# Minibinder designs against ketohydroxyglutarate aldolase

The target was ketohydroxyglutarate aldolase from Leptolyngbyaceae.

Target sequence: MANLKVLVSVRDDYQERLPEVAQKLQTAGMQVDQWLVEIGVITGAIAAESISALSQIEGVADIELAEEYQLAPPESDLQ

Starting binder sequence: SSEERAREILFRRGKDYFRRLLRERGKTGEERQRILQEVIDLMKEIFRQLGLENPEVEERYIQELKDIANQ

Folding the sequences together gives this model.
Amino acid sequence: MANLKVLVSVRDDYQERLPEVAQKLQTAGMQVDQWLVEIGVITGAIAAESISALSQIEGVADIELAEEYQLAPPESDLQ
Amino acid sequence: SSEERAREILFRRGKDYFRRLLRERGKTGEERQRILQEVIDLMKEIFRQLGLENPEVEERYIQELKDIANQ
Repeated sequence: MANLKVLVSVRDDYQERLPEVAQKLQTAGMQVDQWLVEIGVITGAIAAESISALSQIEGVADIELAEEYQLAPPESDLQ
Repeated sequence: SSEERAREILFRRGKDYFRRLLRERGKTGEERQRILQEVIDLMKEIFRQLGLENPEVEERYIQELKDIANQ
């Protein structure tokens, strides 16, 4: 089961509270890689089934996939 | 591609940051140009750190920032 790379955009009114948002993202299962403080973006990885939970976190504006899930089932023939 | 998507996301956020700095600190043309160069340097550093460098795309992004600074 592979994690997806994600970019999480933080709301403007939470920019000075980025560590709090990042901690909540980690608690929800995100593996946080970098905090791009100036532009309010947190990068990392998360299991696909957990992505929707990130959108529920206070201070999260958007969640974008930076790298699409590419793993096929083992019996995928032509992909 | 995922790289192209990531660059677009990061630059959109970079433009928002730039506009915010201009509103807060960009009172004169000199201040606006200083802020412009600071954001250009920041975006290049972010792309370098994340392995997303692309000179042709970055040139387009820089031009967009210049256009915003002159509004």

All structures and binding outcomes here were predicted by computation, and none was measured in an assay.

1. R20Y/L42N/L50M changed both interface helices of the starting binder. R20 had formed a salt bridge with target D12, L42 had rested against target E38, and L50 had grazed target Q34 and L36. The prediction amounted to a large loss for binding. The variant could not be placed reliably, so no contacts explained the result, and the starting design remained the current lead.

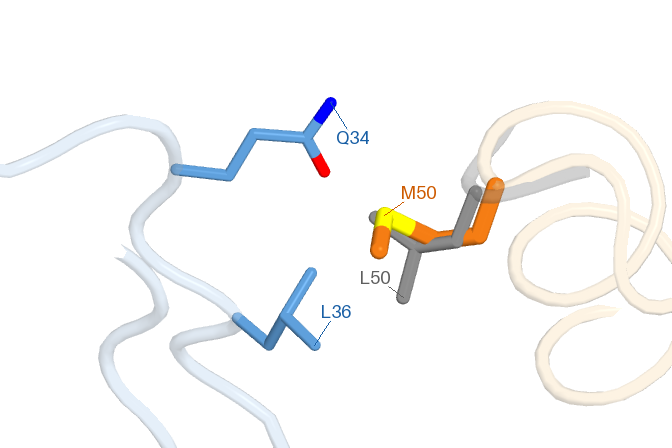
L50M overlaid on the earlier pose near target Q34 and L36, with the old side chain gray, the new one orange and target residues blue. Dashes in these pictures mark polar contacts in a single prediction; only those that persist from model to model count as bonds in the text.

2. R20P/L50M replaced the binder's salt-bridge partner for target D12 and the leucine near target Q34 and L36. Against the target, this made for a much worse predicted binder. No dependable pose emerged. Proline lacks a backbone amide hydrogen and may have disrupted helix 1, though its effect was not isolated.

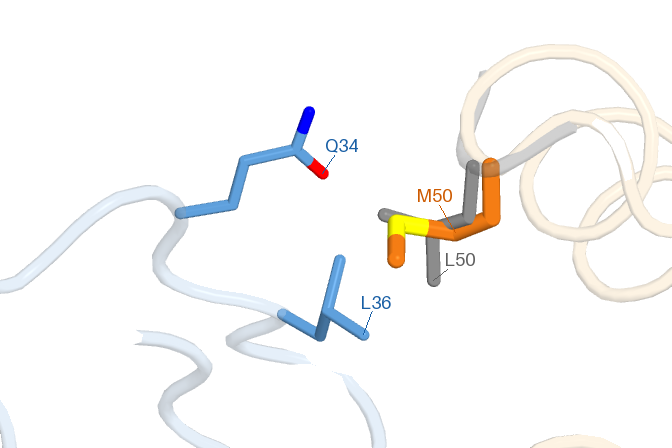
L50M overlaid on the earlier pose near target Q34 and L36.

3. R20K/I46R/L50T altered the same two binder positions along with I46, which had sat against target L36 and I39. The model said these mutations weakened the interface. K20 had no stable partner, and T50 only brushed the target. R46 kept target L36 and paired with target E38 but left target I39, while binder S2 reached target L65. The new salt bridge apparently did not repay what was lost.

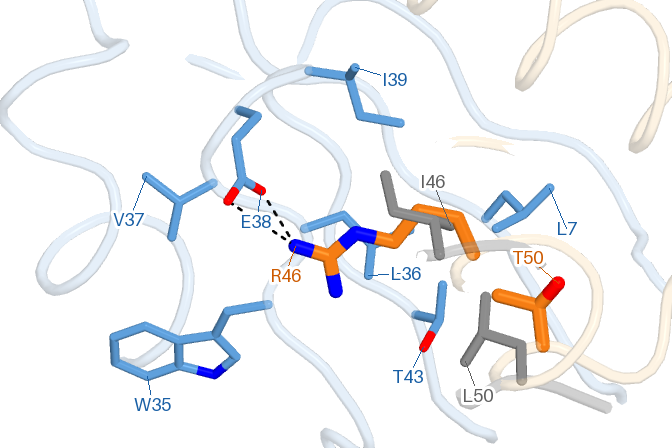
I46R/L50T with target L36, E38, I39 and T43.

4. S2A/A6E/Y17L changed binder helix 1, where S2 had contacted target E67, A6 had skimmed target L7 and A66, and Y17 had covered target E38 and I39. Binding was expected to increase, and this design became the current lead. E6 lay against target K5, L7 and A66 and formed a salt bridge with that lysine, while A2 and L17 made only faint contact. The glutamate was thus the likeliest contributor, although it was not tested alone.

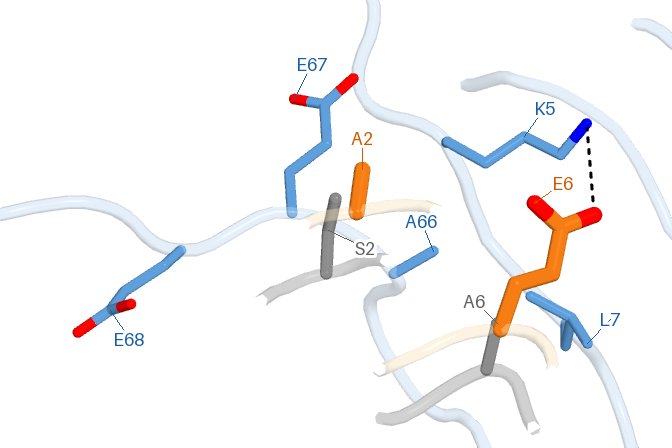
S2A/A6E with target K5, L7, A66 and E67.

5. R5E/R12Y/L50H replaced binder arginines that had both paired with target E64, R5 also touching target A66, and a leucine that now met target Q34. This variant's computed binding was far weaker than that of the current lead. Its placement was too uncertain to give contacts. Removing positive charge and adding a carboxylate beside an acidic patch was a plausible cause.

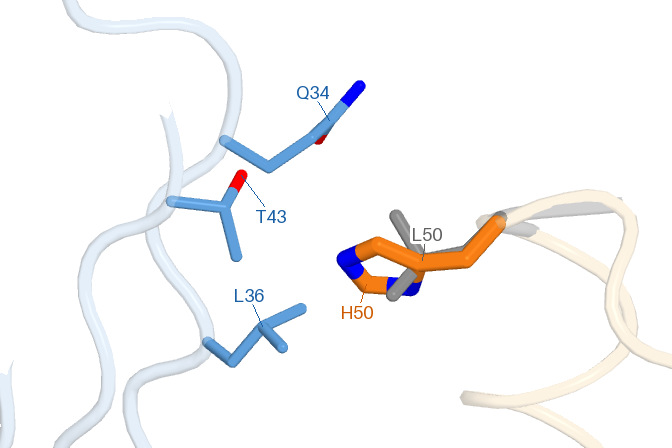
L50H overlaid on the earlier pose near target Q34, L36 and T43.

6. R13K/L17Y exchanged one basic binder residue for another and restored the original tyrosine. R13 had hydrogen-bonded to the backbone of target I39 and lain across target I39 and V41, while L17 had scarcely reached target E38 and I39. Predicted binding after these mutations was stronger, making this design the current lead. K13 kept the nonpolar contacts and hydrogen-bonded to target S9, and Y17 again covered target E38 and I39. The lysine's fit, the broader ring or both could have helped.

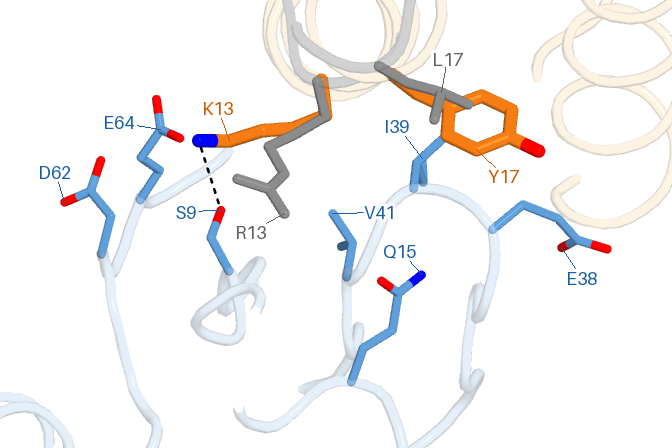
R13K/L17Y with target S9, E38, I39 and V41.

7. L10Q/Y17W changed the binder leucine lying on target L7 and the tyrosine over target E38 and I39. As modelled, the pair was a heavy loss for binding. No trustworthy complex resulted. A polar amide may have suited the nonpolar surface poorly, or the larger indole may have lacked room.

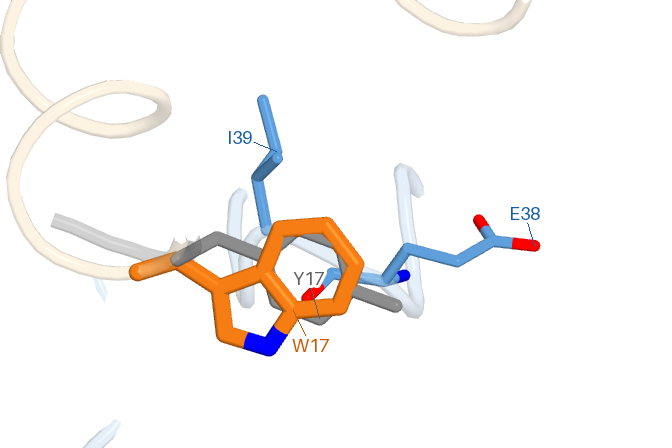
Y17W overlaid on the earlier pose near target E38 and I39.

8. E6H/Y17F replaced the binder glutamate that had paired with target K5 and touched target L7, and took the hydroxyl off the ring over target E38 and I39. This made for a far poorer binder in the prediction. H6 contacted target L7 and A66 but not K5, whereas F17 kept the tyrosine's partners. That pointed to the lost salt bridge, without excluding a role for the hydroxyl.

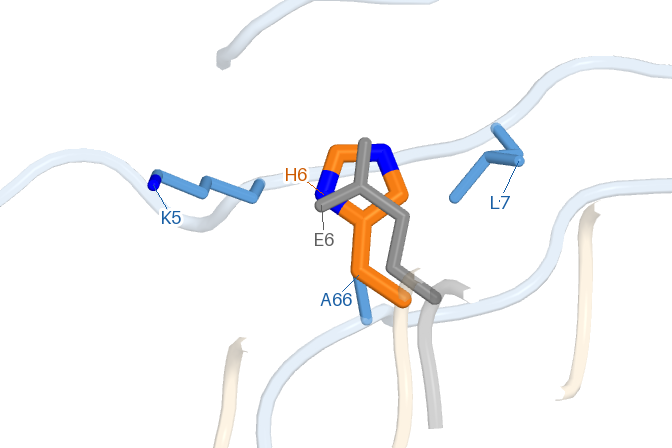
E6H with target K5, L7 and A66.

9. A2G/G14I changed two small binder residues: A2 had grazed target A66 and E67, and G14 had only just reached target I39. The model indicated a strengthened interface, and this design took over as the current lead. I14 settled against target I39, while G2 stayed marginal. Isoleucine probably added nonpolar burial, and replacing a mid-helix glycine may have steadied the helix, but the mutations were not separated.

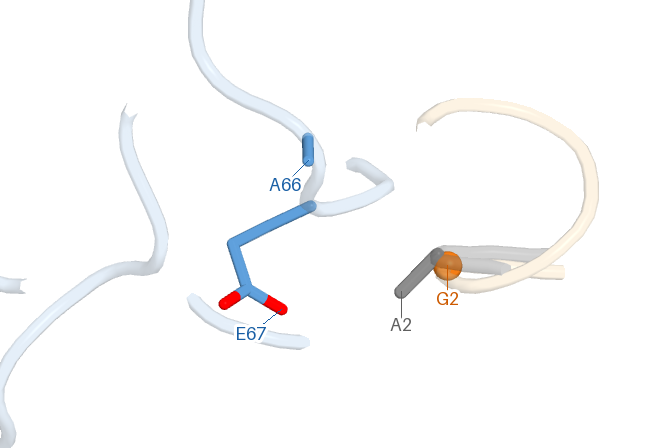
A2G with target A66 and E67.

10. R12L/I46L replaced a binder arginine paired with target E64 and the isoleucine against target L36 and I39. Binding was expected to fall sharply relative to the current lead. L12 found no lasting partner, and L46 retained only target L36. Binder R5 also left target A66, and binder R20 lost its salt bridge with target D12. Both charge and side-chain branching may have mattered.

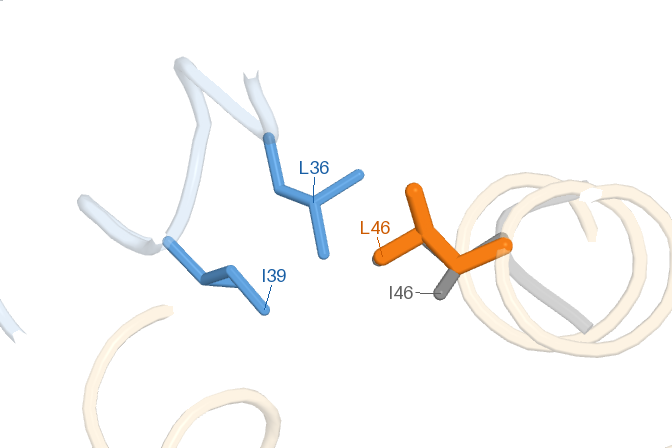
I46L with target L36 and I39.

11. E6A/I9L changed binder residues that had both touched target L7 and A66, with E6 also pairing with target K5 and I9 contacting target E64. This variant's predicted binding was weaker than the current lead's. A6 kept only target A66, and L9 lay against target S9 and E64. Binder R5 replaced R12 in pairing with target E64, binder L10 gained target V41, and binder K13 lost its hydrogen bond. The rearrangement seemingly did not offset the reduced contact with target K5 and L7.

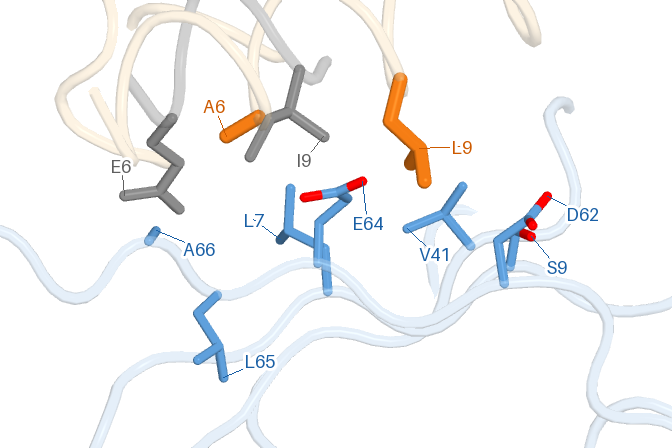
E6A/I9L with target L7, S9, E64 and A66.

12. S1N/R12L changed the binder's first residue, which had made a backbone hydrogen bond with target E68, and the arginine paired with target E64. Modelled binding after these mutations was weaker. Neither new residue held a stable contact, and binder I9 slipped off target L7. As in design 10, leucine seemed a poor substitute for arginine beside a carboxylate, though R12L never appeared alone.

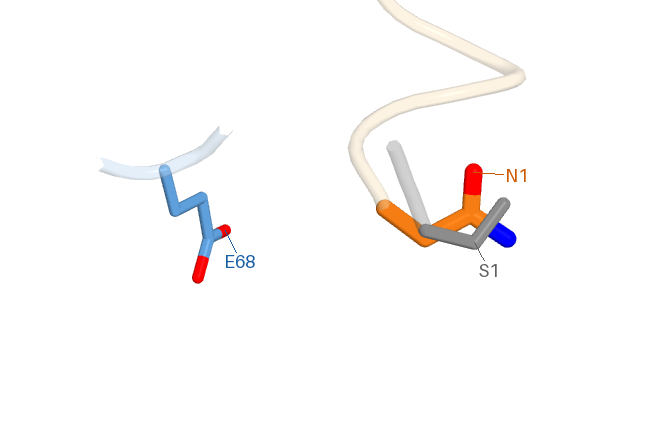
S1N with target E68.

13. R5K/K13E altered two basic binder residues. R5 had hydrogen-bonded to the backbone of target L65 and touched target A66. K13 had bonded to target S9, paired with target E64 and lain across target I39 and V41. The prediction read as a major loss for binding. No reliable pose was found, but repulsion between binder E13 and target E64 was a reasonable suspect.

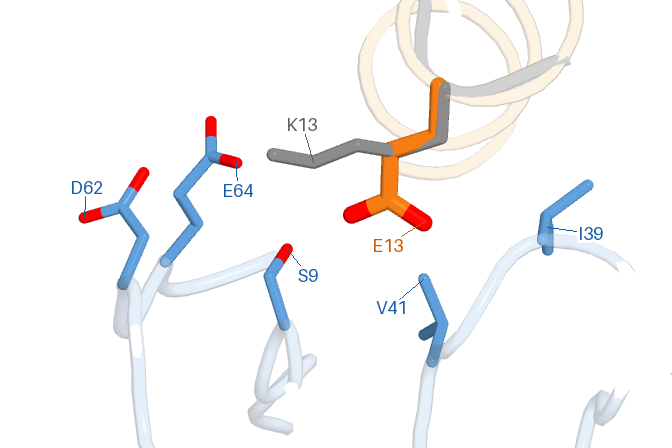
K13E overlaid on the earlier pose near target S9, I39, V41, D62 and E64.

14. S1E/G2F/Y17I changed the binder serine bonded to target E68, the glycine skimming target A66 and E68, and the tyrosine on target E38 and I39. Against the target, the result was a much worse computed binder. F2 reached target E67 and E68, but E1 held no contact and I17 kept only target I39. Negative charge near the target's glutamates, or the loss of the tyrosine ring, may have outweighed the added contact.

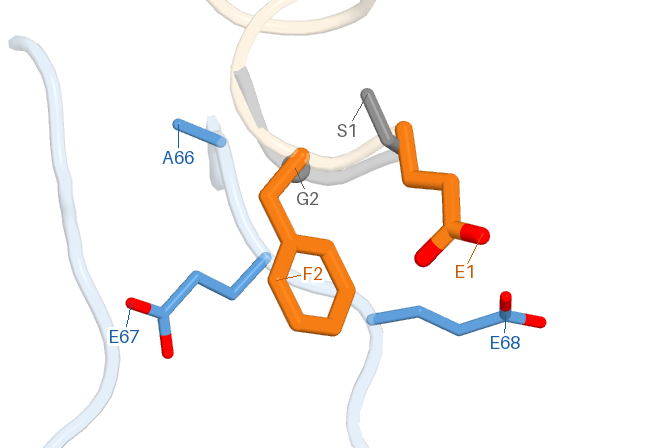
S1E/G2F with target A66, E67 and E68.

15. S1Y/R5E/I9V replaced the binder's hydrogen-bond partners for target E68 and L65 and shortened the isoleucine on target L7, E64 and A66. The model said this greatly weakened the interface. Y1 merely brushed target E68, E5 had no steady partner, and V9 no longer reached target A66. As in design 5, an acid at binder position 5 probably suited this acidic stretch badly.

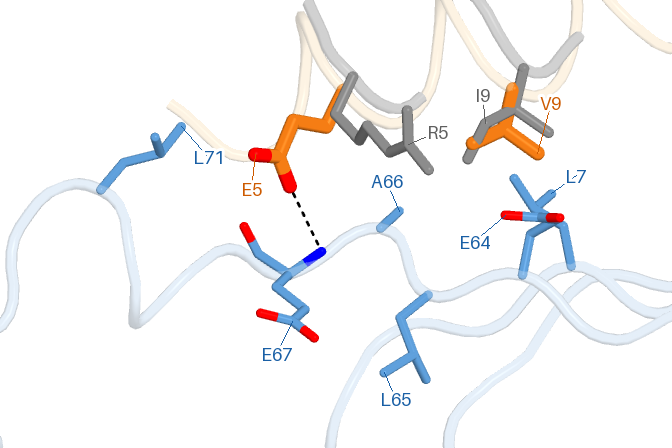
R5E/I9V with target L7, E64, L65 and A66.

16. L10T/K13R changed the binder leucine on target L7 and the lysine spanning target S9, I39, V41 and E64. Binding was expected to drop far below that of the current lead. The binder shifted, leaving T10 grazing target L7 and I39 and R13 contacting only target V41. Earlier leads had accommodated R13, so the shorter, more polar threonine was a likely contributor, though either mutation could have hurt.

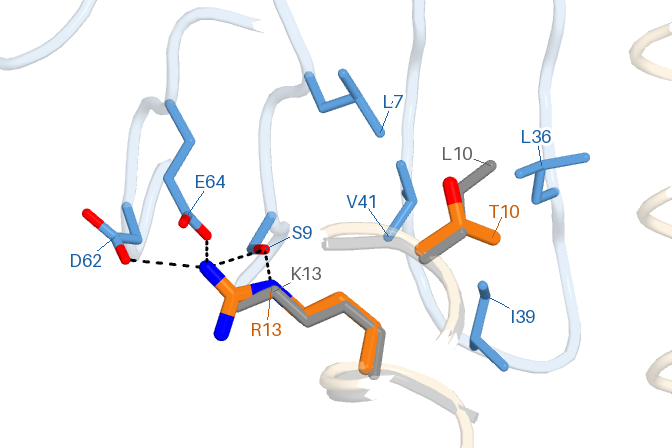
L10T/K13R with target L7, S9, I39, V41 and E64.

17. G2Y/E6Y put tyrosines in place of the binder glycine near target A66 and E68 and the glutamate against target K5, L7 and A66. Predicted binding of this variant was weaker than that of the current lead. Y2 met target K5 and E67, and Y6 met target L7, T43 and A66, but the salt bridge to target K5 was gone. Aromatic contact apparently could not stand in for it.

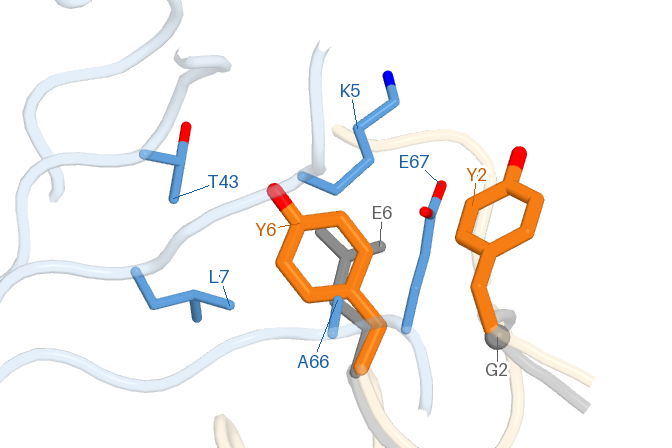
G2Y/E6Y with target K5, L7, T43, A66 and E67.

Design 9 was the best overall. It carried S2G/A6E/R13K/G14I relative to the start and was predicted to bind far better, with a confidently modelled interface.

Final binder sequence: SGEEREREILFRKIKDYFRRLLRERGKTGEERQRILQEVIDLMKEIFRQLGLENPEVEERYIQELKDIANQ

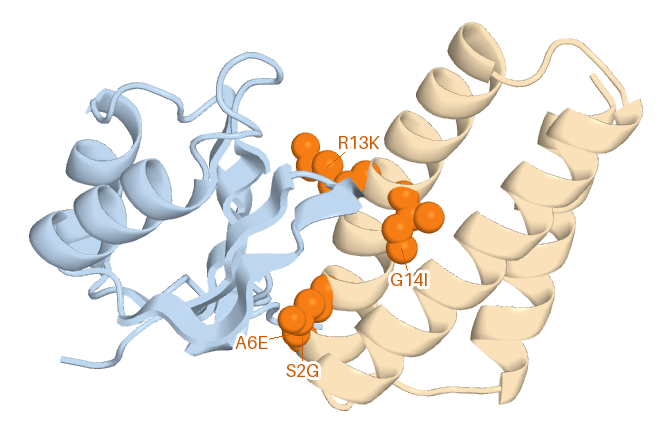
The final complex, with the target pale blue, the binder pale orange and side chains that differ from the start as orange spheres.

The predictions favored a binder that covered target L7, L36, I39 and V41 with nonpolar groups and matched the surrounding charges. Binder helix 1 carried most of the interface, with aliphatic side chains at 9, 10 and 14 and tyrosine at 17, supported by L42, I46 and L50 on helix 2. The favored charged residues were glutamate at 6 for target K5, arginine at 12 and lysine at 13 for target E64, arginine at 5 for the backbone of target L65, and arginine at 20 for target D12. The best design kept positions 1 and 2 small.

The predictions disfavored acids at binder positions 5 and 13, loss of E6, R12 or R20, polar residues at 10, and reshaping of I9 or I46. Every design combined mutations, so these preferences for individual positions remained inferences.